Designing a nanobody against an Arm DNA-binding domain-containing protein

The target is an Arm DNA-binding domain-containing protein from Enterobacteriaceae.

Target sequence: MPPEEQKIINNQMIKSLEARSKPYKFSIGRGLFLLVNPTGSKCWRMKYRINGKEKSIAFGTWPDVTIN

Starting nanobody, numbered sequentially along the chain: QVQLQESGGGLVQAGGSLRLSCAASGRGFSNYDFGWFRQAPGKEREFVAAILRHYNPTKYVDSVKGRFTISRDNSKNTVYLEMNSLKPEDTAVYYCGATTKLSSRIYSTKLYDYWGQGTQVTVSS

Folding the sequences together gives this model.
């Protein structure tokens, strides 16, 4: 059991995210997350606030949009 | 409130490589998304690549995928476009653009509020 394991956020890790029966969010940080759909699609979204309300916007799917 | 200056253009033979730089002066570099665009004579400015703030999500136009790499270095306030396997059809003036706006249309010139003056890339056969 590796007691000091840290999350590594890169394209290999994102590729390993498996679809589930329901959509789920995988948080990256700083409001950035992937929405992983039951179809297997991985959609990039960013949270933001406008007039005190939290919203999010989609800006593409992995791997058309990748992480450096 | 950011000023952008491209550099690194030039004349190169087909199959060659160039690395473009976009130096940003001003505050808040880490809060901008950046895009590279290009414009051939008589054509509209077209999307090449974008790099988003926070963890550097990137997108490329299909014609440059696998050949071009966008990157950013927050410590130098600079965005790069590394261009490999250059073709004559890559000949254009290359511009960098910057925005603080969040939008699903990161490929659109209308999203970007700040632009550099451009750098010429000429690829000969």
């Amino acid at each position: 059991m590796p007691p000091e394991e840290q999350k590594i956020i890169n394209n290999q890790m994102i590729k390993s995210l498996e679809a589930r029966s329901k959509p789920y969010k995988f948080s990256i940080g700083r409001g950035l997350f992937l929405l992983v759909n039951p179809t297997g699609s991985k959609c990039w979204r960013m949270k933001y606030r406008i007039n005190g309300k939290e919203k999010s916007i989609a800006f593409g799917t992995w791997p058309d949009v990748t992480i450096n | 409130q950011v000023q952008l200056q491209e550099s690194g253009g030039g004349l190169v033979q087909a199959g060659g490589s160039l690395r473009l730089s976009c130096a940003a002066s001003g505050r808040g570099f880490s809060n901008y998304d950046f895009g590279w665009f290009r414009q051939a004579p008589g054509k509209e400015r077209e999307f090449v690549a974008a790099i988003l703030r926070h963890y550097n999500p990137t997108k490329y136009v299909d014609s440059v995928k696998g050949r071009f790499t966008i990157s950013r270095d927050n410590s130098k306030n600079t965005v790069y476009l590394e261009m490999n396997s250059l073709k004559p059809e890559d000949t254009a003036v290359y511009y960098c653009g910057a925005t603080t706006k969040l939008s699903s249309r990161i490929y659109s010139t209308k999203l970007y509020d700040y632009w550099g003056q451009g750098t010429q890339v000429t690829v000969s056969s």

All structures and outcomes here come from computed predictions of the interface, and none is a measurement of affinity.

1. What does Y55H+N56K+S103Y do to the starting design? The modelled interface deteriorates sharply. In the original CDR2, Y55 lies against target I28, G29, R30, L32 and I67, while N56 makes a backbone hydrogen bond with target N68. S103, in CDR3, only grazes the target. Histidine may cover that largely hydrophobic patch less well, but the variant cannot be placed reliably, so the cause stays open.

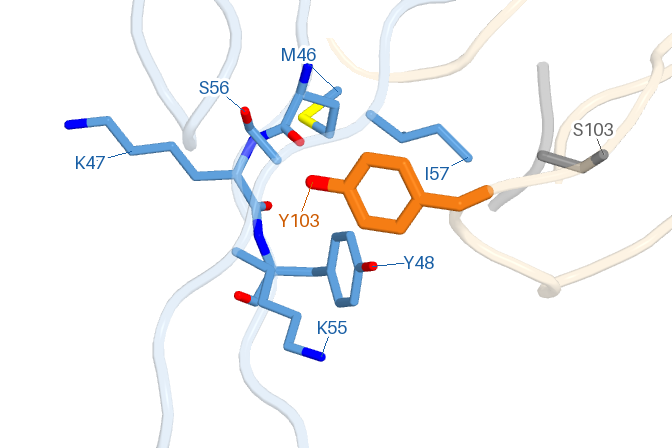
S103Y near target M46, Y48 and I57, overlaid on the earlier pose, with the old side chain gray, the new one orange and target residues blue. These views use one predicted model apiece and draw its polar contacts as dashes; only those that persist from model to model count as bonds in the text.

2. How does I51V+H54P+T58E compare with the start? It scores far below, with no dependable binding mode. Binder I51 had only brushed target N68, but H54 rested on target R30 and T58 hydrogen-bonded to target T66. Proline could distort CDR2, and glutamate may fit poorly in place of a compact threonine; this round cannot separate the two.

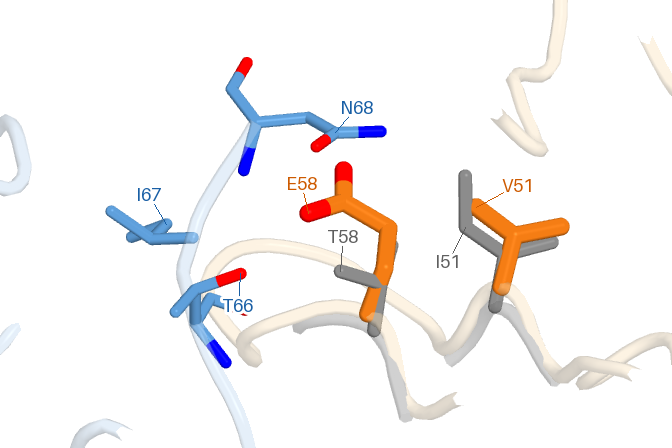
T58E and I51V beside target T66, I67 and N68, overlaid on the earlier pose.

3. What happens with N56K+P57R+L102M? The combination is predicted to diminish binding greatly, and its position on the target is uncertain. Binder P57 had leaned on target F59, and L102 on target M46 and Y48. Two new positive charges beside a nonpolar surface are a plausible problem, though the methionine cannot be cleared.

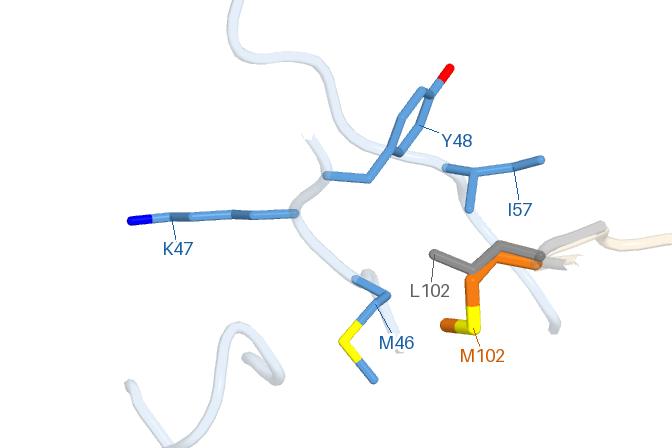
L102M near target M46, Y48 and I57, overlaid on the earlier pose.

4. And P57L on its own? The modelled interface improves, making this the running best. Where proline touched only target F59, leucine reaches L32, W44, F59, V65 and I67, probably filling a hydrophobic hollow that proline left partly empty. Binder H54 shifts from target R30 to M46, and binder L102 picks up target I57. The gain comes even though binder N56 loses its hold on target N68 in this model.

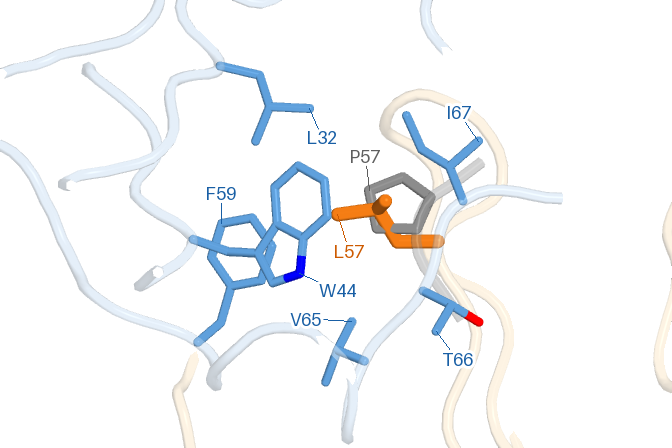
P57L among target L32, W44, F59, V65 and I67.

5. Where does Y55H+L57A+L102D take the design? It lands far below the running best, without a trustworthy pose. Binder Y55 had covered target I28, G29 and L32, L57 had filled the hollow, and L102 had met target M46 and I57. Each replacement is smaller or more polar, so a loss of hydrophobic packing is the likely shared cause.

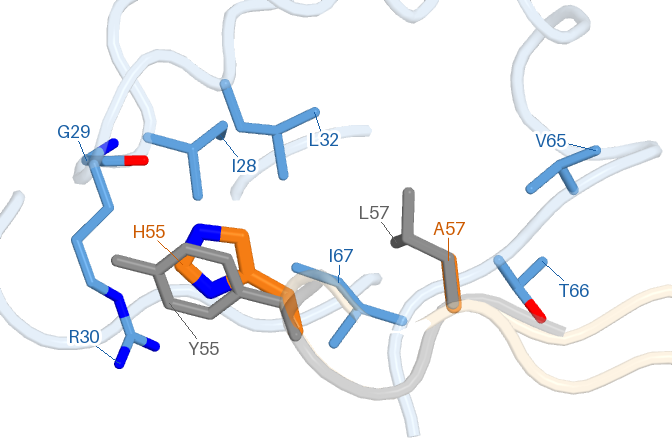
Y55H and L57A near target I28, L32, V65 and I67, overlaid on the earlier pose.

6. What is the effect of L52Q+K59S+S104E? Predicted binding falls steeply, and no convincing complex emerges. Binder L52 had rested on target F59, while binder K59 touched target V65 and formed a salt bridge with D64. Serine cannot make that bridge, and glutamate adds a charge where S104 skimmed target A58 and F59. Any of the three mutations could be responsible.

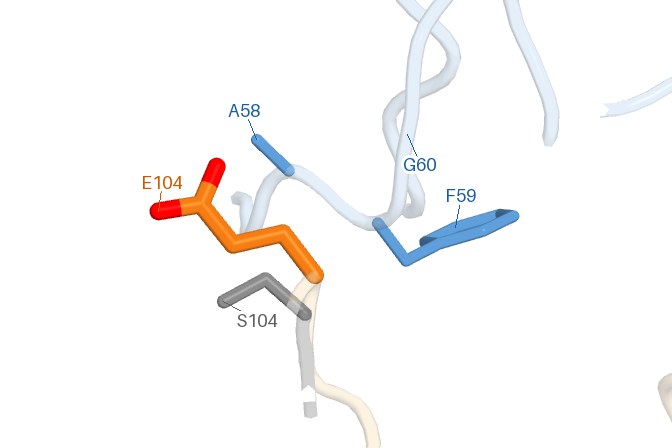
S104E beside target A58, F59 and G60.

7. How does S104F+Y107D+K110E fare? It is predicted to boost binding greatly, and all three mutations enter the running best. Unlike the small serine, binder F104 lies across target A58, F59 and G60, a stretch of strand whose small alanine and glycine should leave room for a flat ring. Binder L102 moves from target I57 to F59, and binder K59 presses closer to target D64 as framework K65 loses its salt bridge there. Positions 107 and 110 make no lasting contact before or after. The ring is the most visible explanation, but the charge changes may contribute.

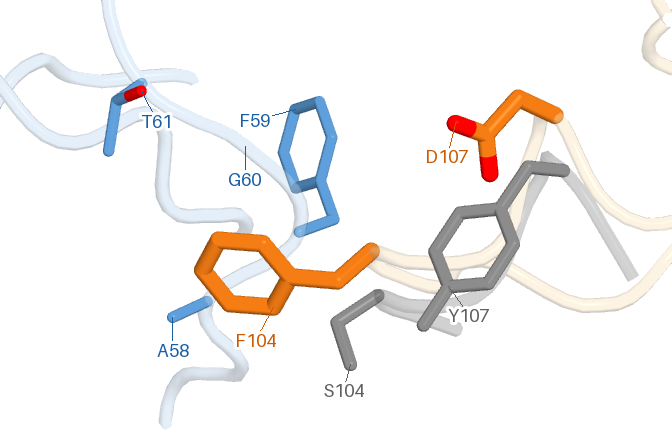
S104F and Y107D, shown with target A58, F59, G60 and T61.

8. What follows from Y55S+L57T+F104R? The modelled interface deteriorates badly, leaving no reliable pose. The old binder residues covered much of the target's nonpolar face, from I28 and L32 through W44 to F59. Two short hydroxyl-bearing side chains and a charged arginine are presumably poor substitutes, although their separate costs are unknown.

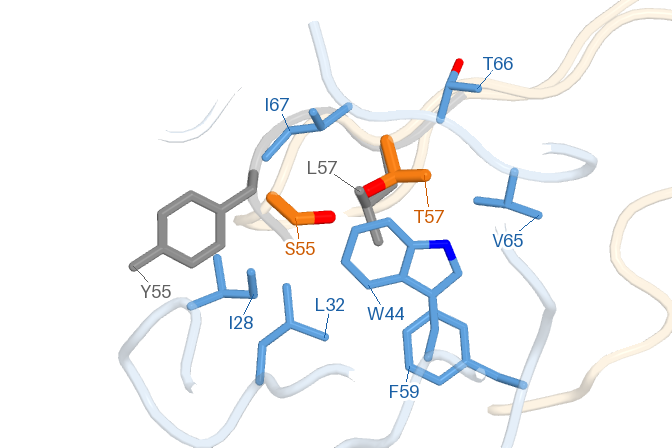
Y55S and L57T near target I28, L32, W44, F59 and I67, overlaid on the earlier pose.

9. What does T58V alone change? It scores about level with the running best and is not kept. Threonine's hydrogen bonds to target T66 and N68 give way to valine packing on N68, while the backbone hydrogen bond with T66 survives. Binder Y55 slips off target I67. Since the two side chains have nearly the same shape, the hydroxyl appears dispensable.

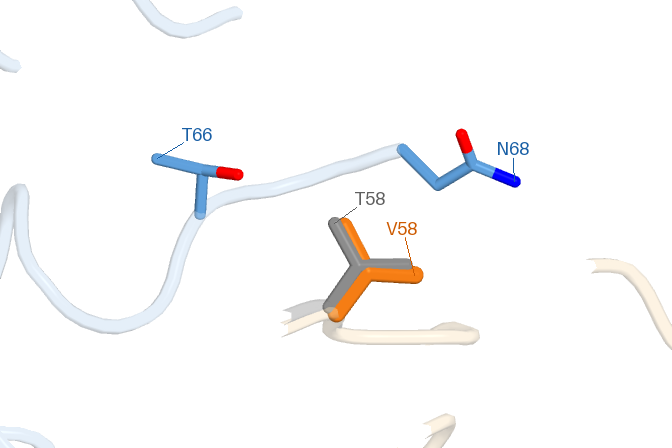
T58V beside target T66 and N68.

10. What about L52F+Y55L+T58V together? This variant scores above the running best and replaces it. Binder F52 retains target F59 and adds V65. L55 gives up tyrosine's contact with target G29 but reaches W44, keeping I28, L32 and I67, and V58 behaves as before. Binder F104 extends to target T61, while L57 lets go of target L32. Because T58V alone was neutral, better hydrophobic fit at 52, 55 or both is the likelier source of the gain.

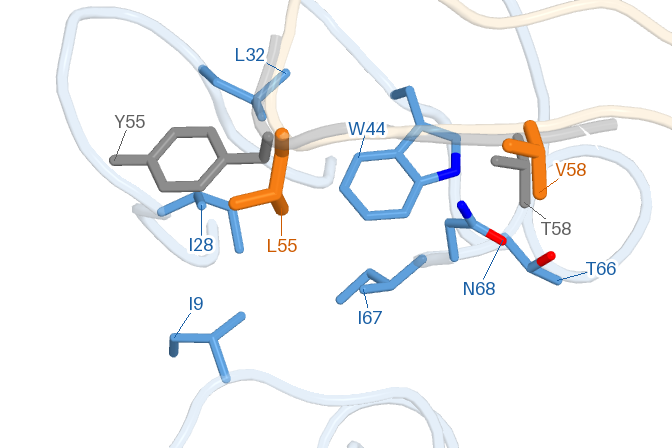
Y55L and T58V with target I28, L32, W44, T66, I67 and N68.

11. How does the design respond to V58N? With this single mutation, predicted binding drops sharply. The backbone hydrogen bond with target T66 persists, but the packing on N68 disappears and binder L55 loses target I67. Polar threonine was acceptable here, so polarity alone is an unlikely explanation. Threonine and valine both branch at the beta carbon and favor an extended backbone, which may help CDR2 lie along this target loop.

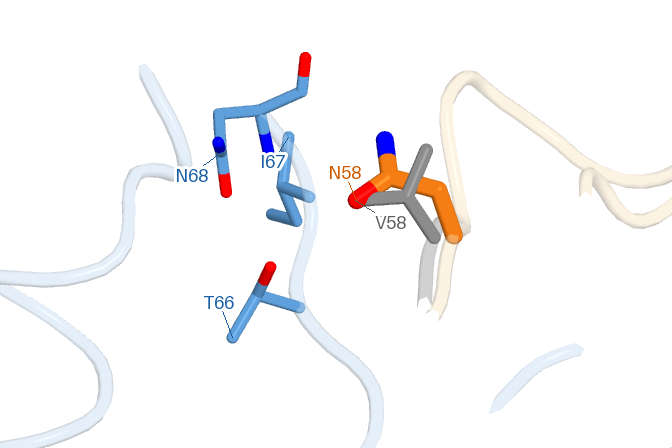
V58N beside target T66, I67 and N68.

12. What comes of I51S+S103Y+F104W? The result is far below the running best. Y103 now leans on target I57, but W104 keeps none of phenylalanine's contacts along target A58 to T61, and binder L102 leaves target M46 and F59. New contacts, binder V58 against target T66 and binder K65 with target D64, do not compensate. The bulkier rings may displace CDR3, or the change at 51, which has no steady target contact, may unsettle the nanobody itself.

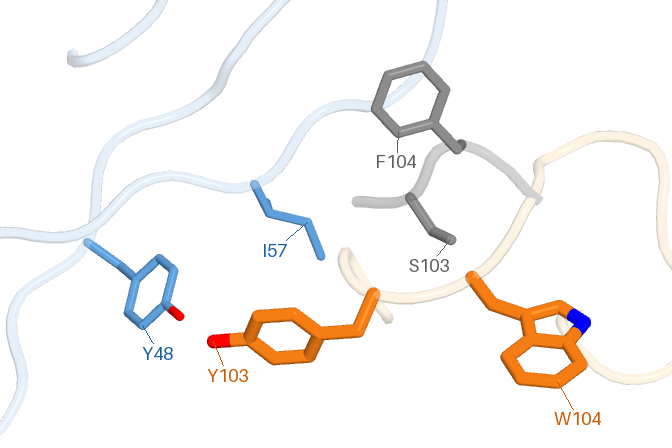
F104W and S103Y near target Y48 and I57, with the previous binder overlaid on the new pose.

13. What does the model make of L102V? It predicts diminished binding. Valine still touches target F59, but trades M46 for I57. Both side chains are hydrophobic, so the difference probably lies in reach: leucine is long enough to span target M46 and F59.

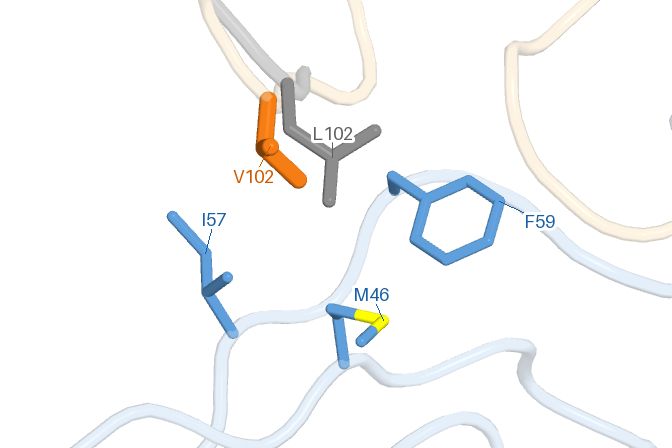
L102V with target M46, I57 and F59.

14. And if the only mutation is F52T? The modelled interface deteriorates severely. Threonine loses the ring's contacts with target F59 and V65 and makes no stable ones of its own. Although binder L57 regains target L32, L102 loses target M46 and F104 loses target T61. A large hydrophobic residue at 52 thus seems both to cover the target and to help seat CDR3.

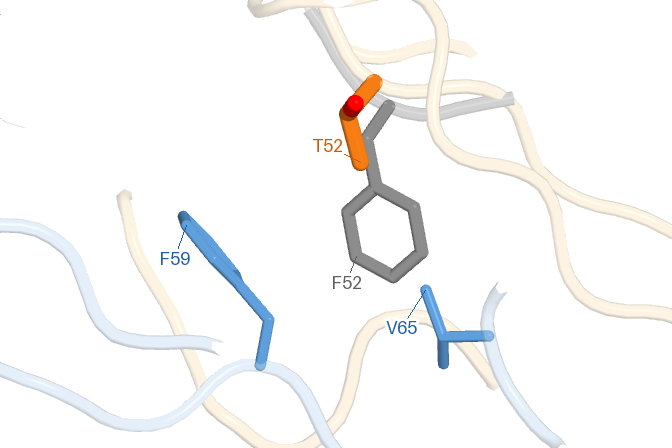
F52T near target F59 and V65.

15. Where does V58I+K59R+F104D rank? It scores below the running best. Binder I58 keeps the backbone hydrogen bond and packs along target T66, I67 and N68, while R59 preserves lysine's contacts, including the salt bridge with target D64. Binder L57 adds target T66, and L102 adds target I57. D104, however, holds only target F59, losing A58, G60 and T61. That lost coverage is the likeliest cost, though it is not tested separately.

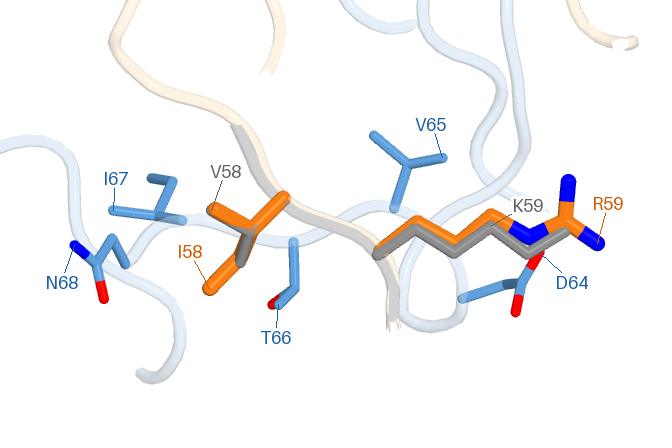
V58I and K59R along target D64 to N68.

16. What is predicted for L55E+L57T+F104Q? Binding is expected to diminish drastically. None of the three new residues keeps a steady contact with the target, whereas the leucines had covered its cluster around W44 and I67, and the phenylalanine its strand around F59. Burying charged or polar groups there would mean stripping away water with little in return, which probably explains the collective loss.

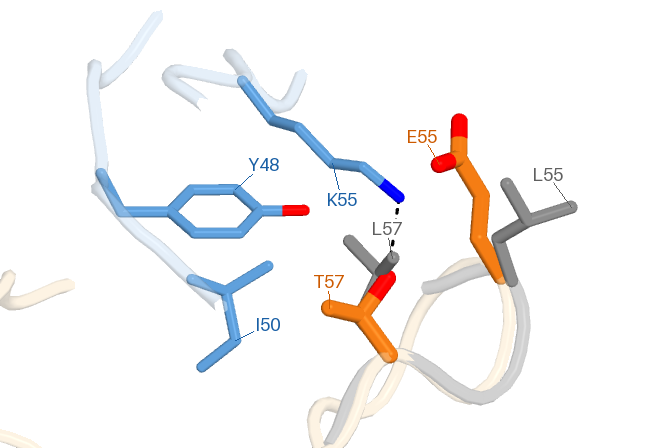
L57T and L55E with target Y48, I50 and K55, the previous binder overlaid on the new pose.

17. How does F52Y+L57F+F104P perform? It scores far below the running best. Binder Y52 keeps its packing and adds a hydrogen bond to the backbone of target F59, and binder F57 meets the same residues as leucine did. P104 retains only target F59, and binder L55 loses target I67. Proline may bend CDR3, or the larger rings may crowd CDR2, but the contacts alone do not account for so large a drop.

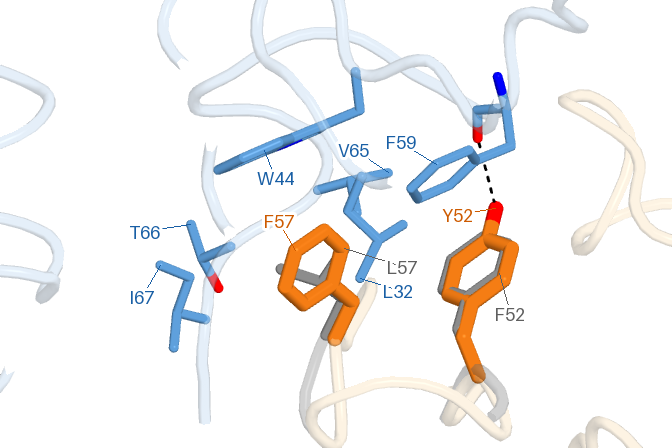
L57F and F52Y among target L32, W44, F59, V65 and I67.

The best design overall comes from round 10 and carries L52F+Y55L+P57L+T58V+S104F+Y107D+K110E. It scores far above the start, with a confidently predicted interface.

Final sequence: QVQLQESGGGLVQAGGSLRLSCAASGRGFSNYDFGWFRQAPGKEREFVAAIFRHLNLVKYVDSVKGRFTISRDNSKNTVYLEMNSLKPEDTAVYYCGATTKLSFRIDSTELYDYWGQGTQVTVSS

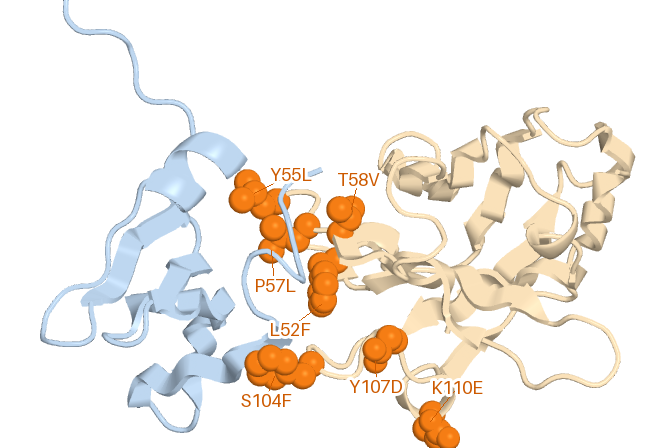
The final complex, with the target pale blue, the binder pale orange and the side chains that differ from the start as orange spheres.

What, then, does this target want? The predictions favor well-fitted hydrophobic side chains over its I28, L32, W44, M46, F59, V65 and I67. In the binder's CDR2, that means phenylalanine at 52 and leucines at 55 and 57. In CDR3, it means leucine at 102 and phenylalanine lying along the target strand at 104. Single mutations support the choices at 52, 57 and 102, while those at 55 and 104 rest on combinations.

Along the target loop from D64 to N68, the models favor valine or threonine at binder position 58, whose backbone pairs with target T66, and retain a positive residue at binder 59 facing target D64. The backbones of binder N56 and I70 hydrogen-bond to target N68.

The predictions argue against asparagine at 58, shorter side chains at 52 or 102, and combinations that put charged or small polar residues on the hydrophobic face. Bulk alone does not seem to be enough, since the variants with tryptophan at 104 or phenylalanine at 57 also score poorly, albeit in company with other mutations.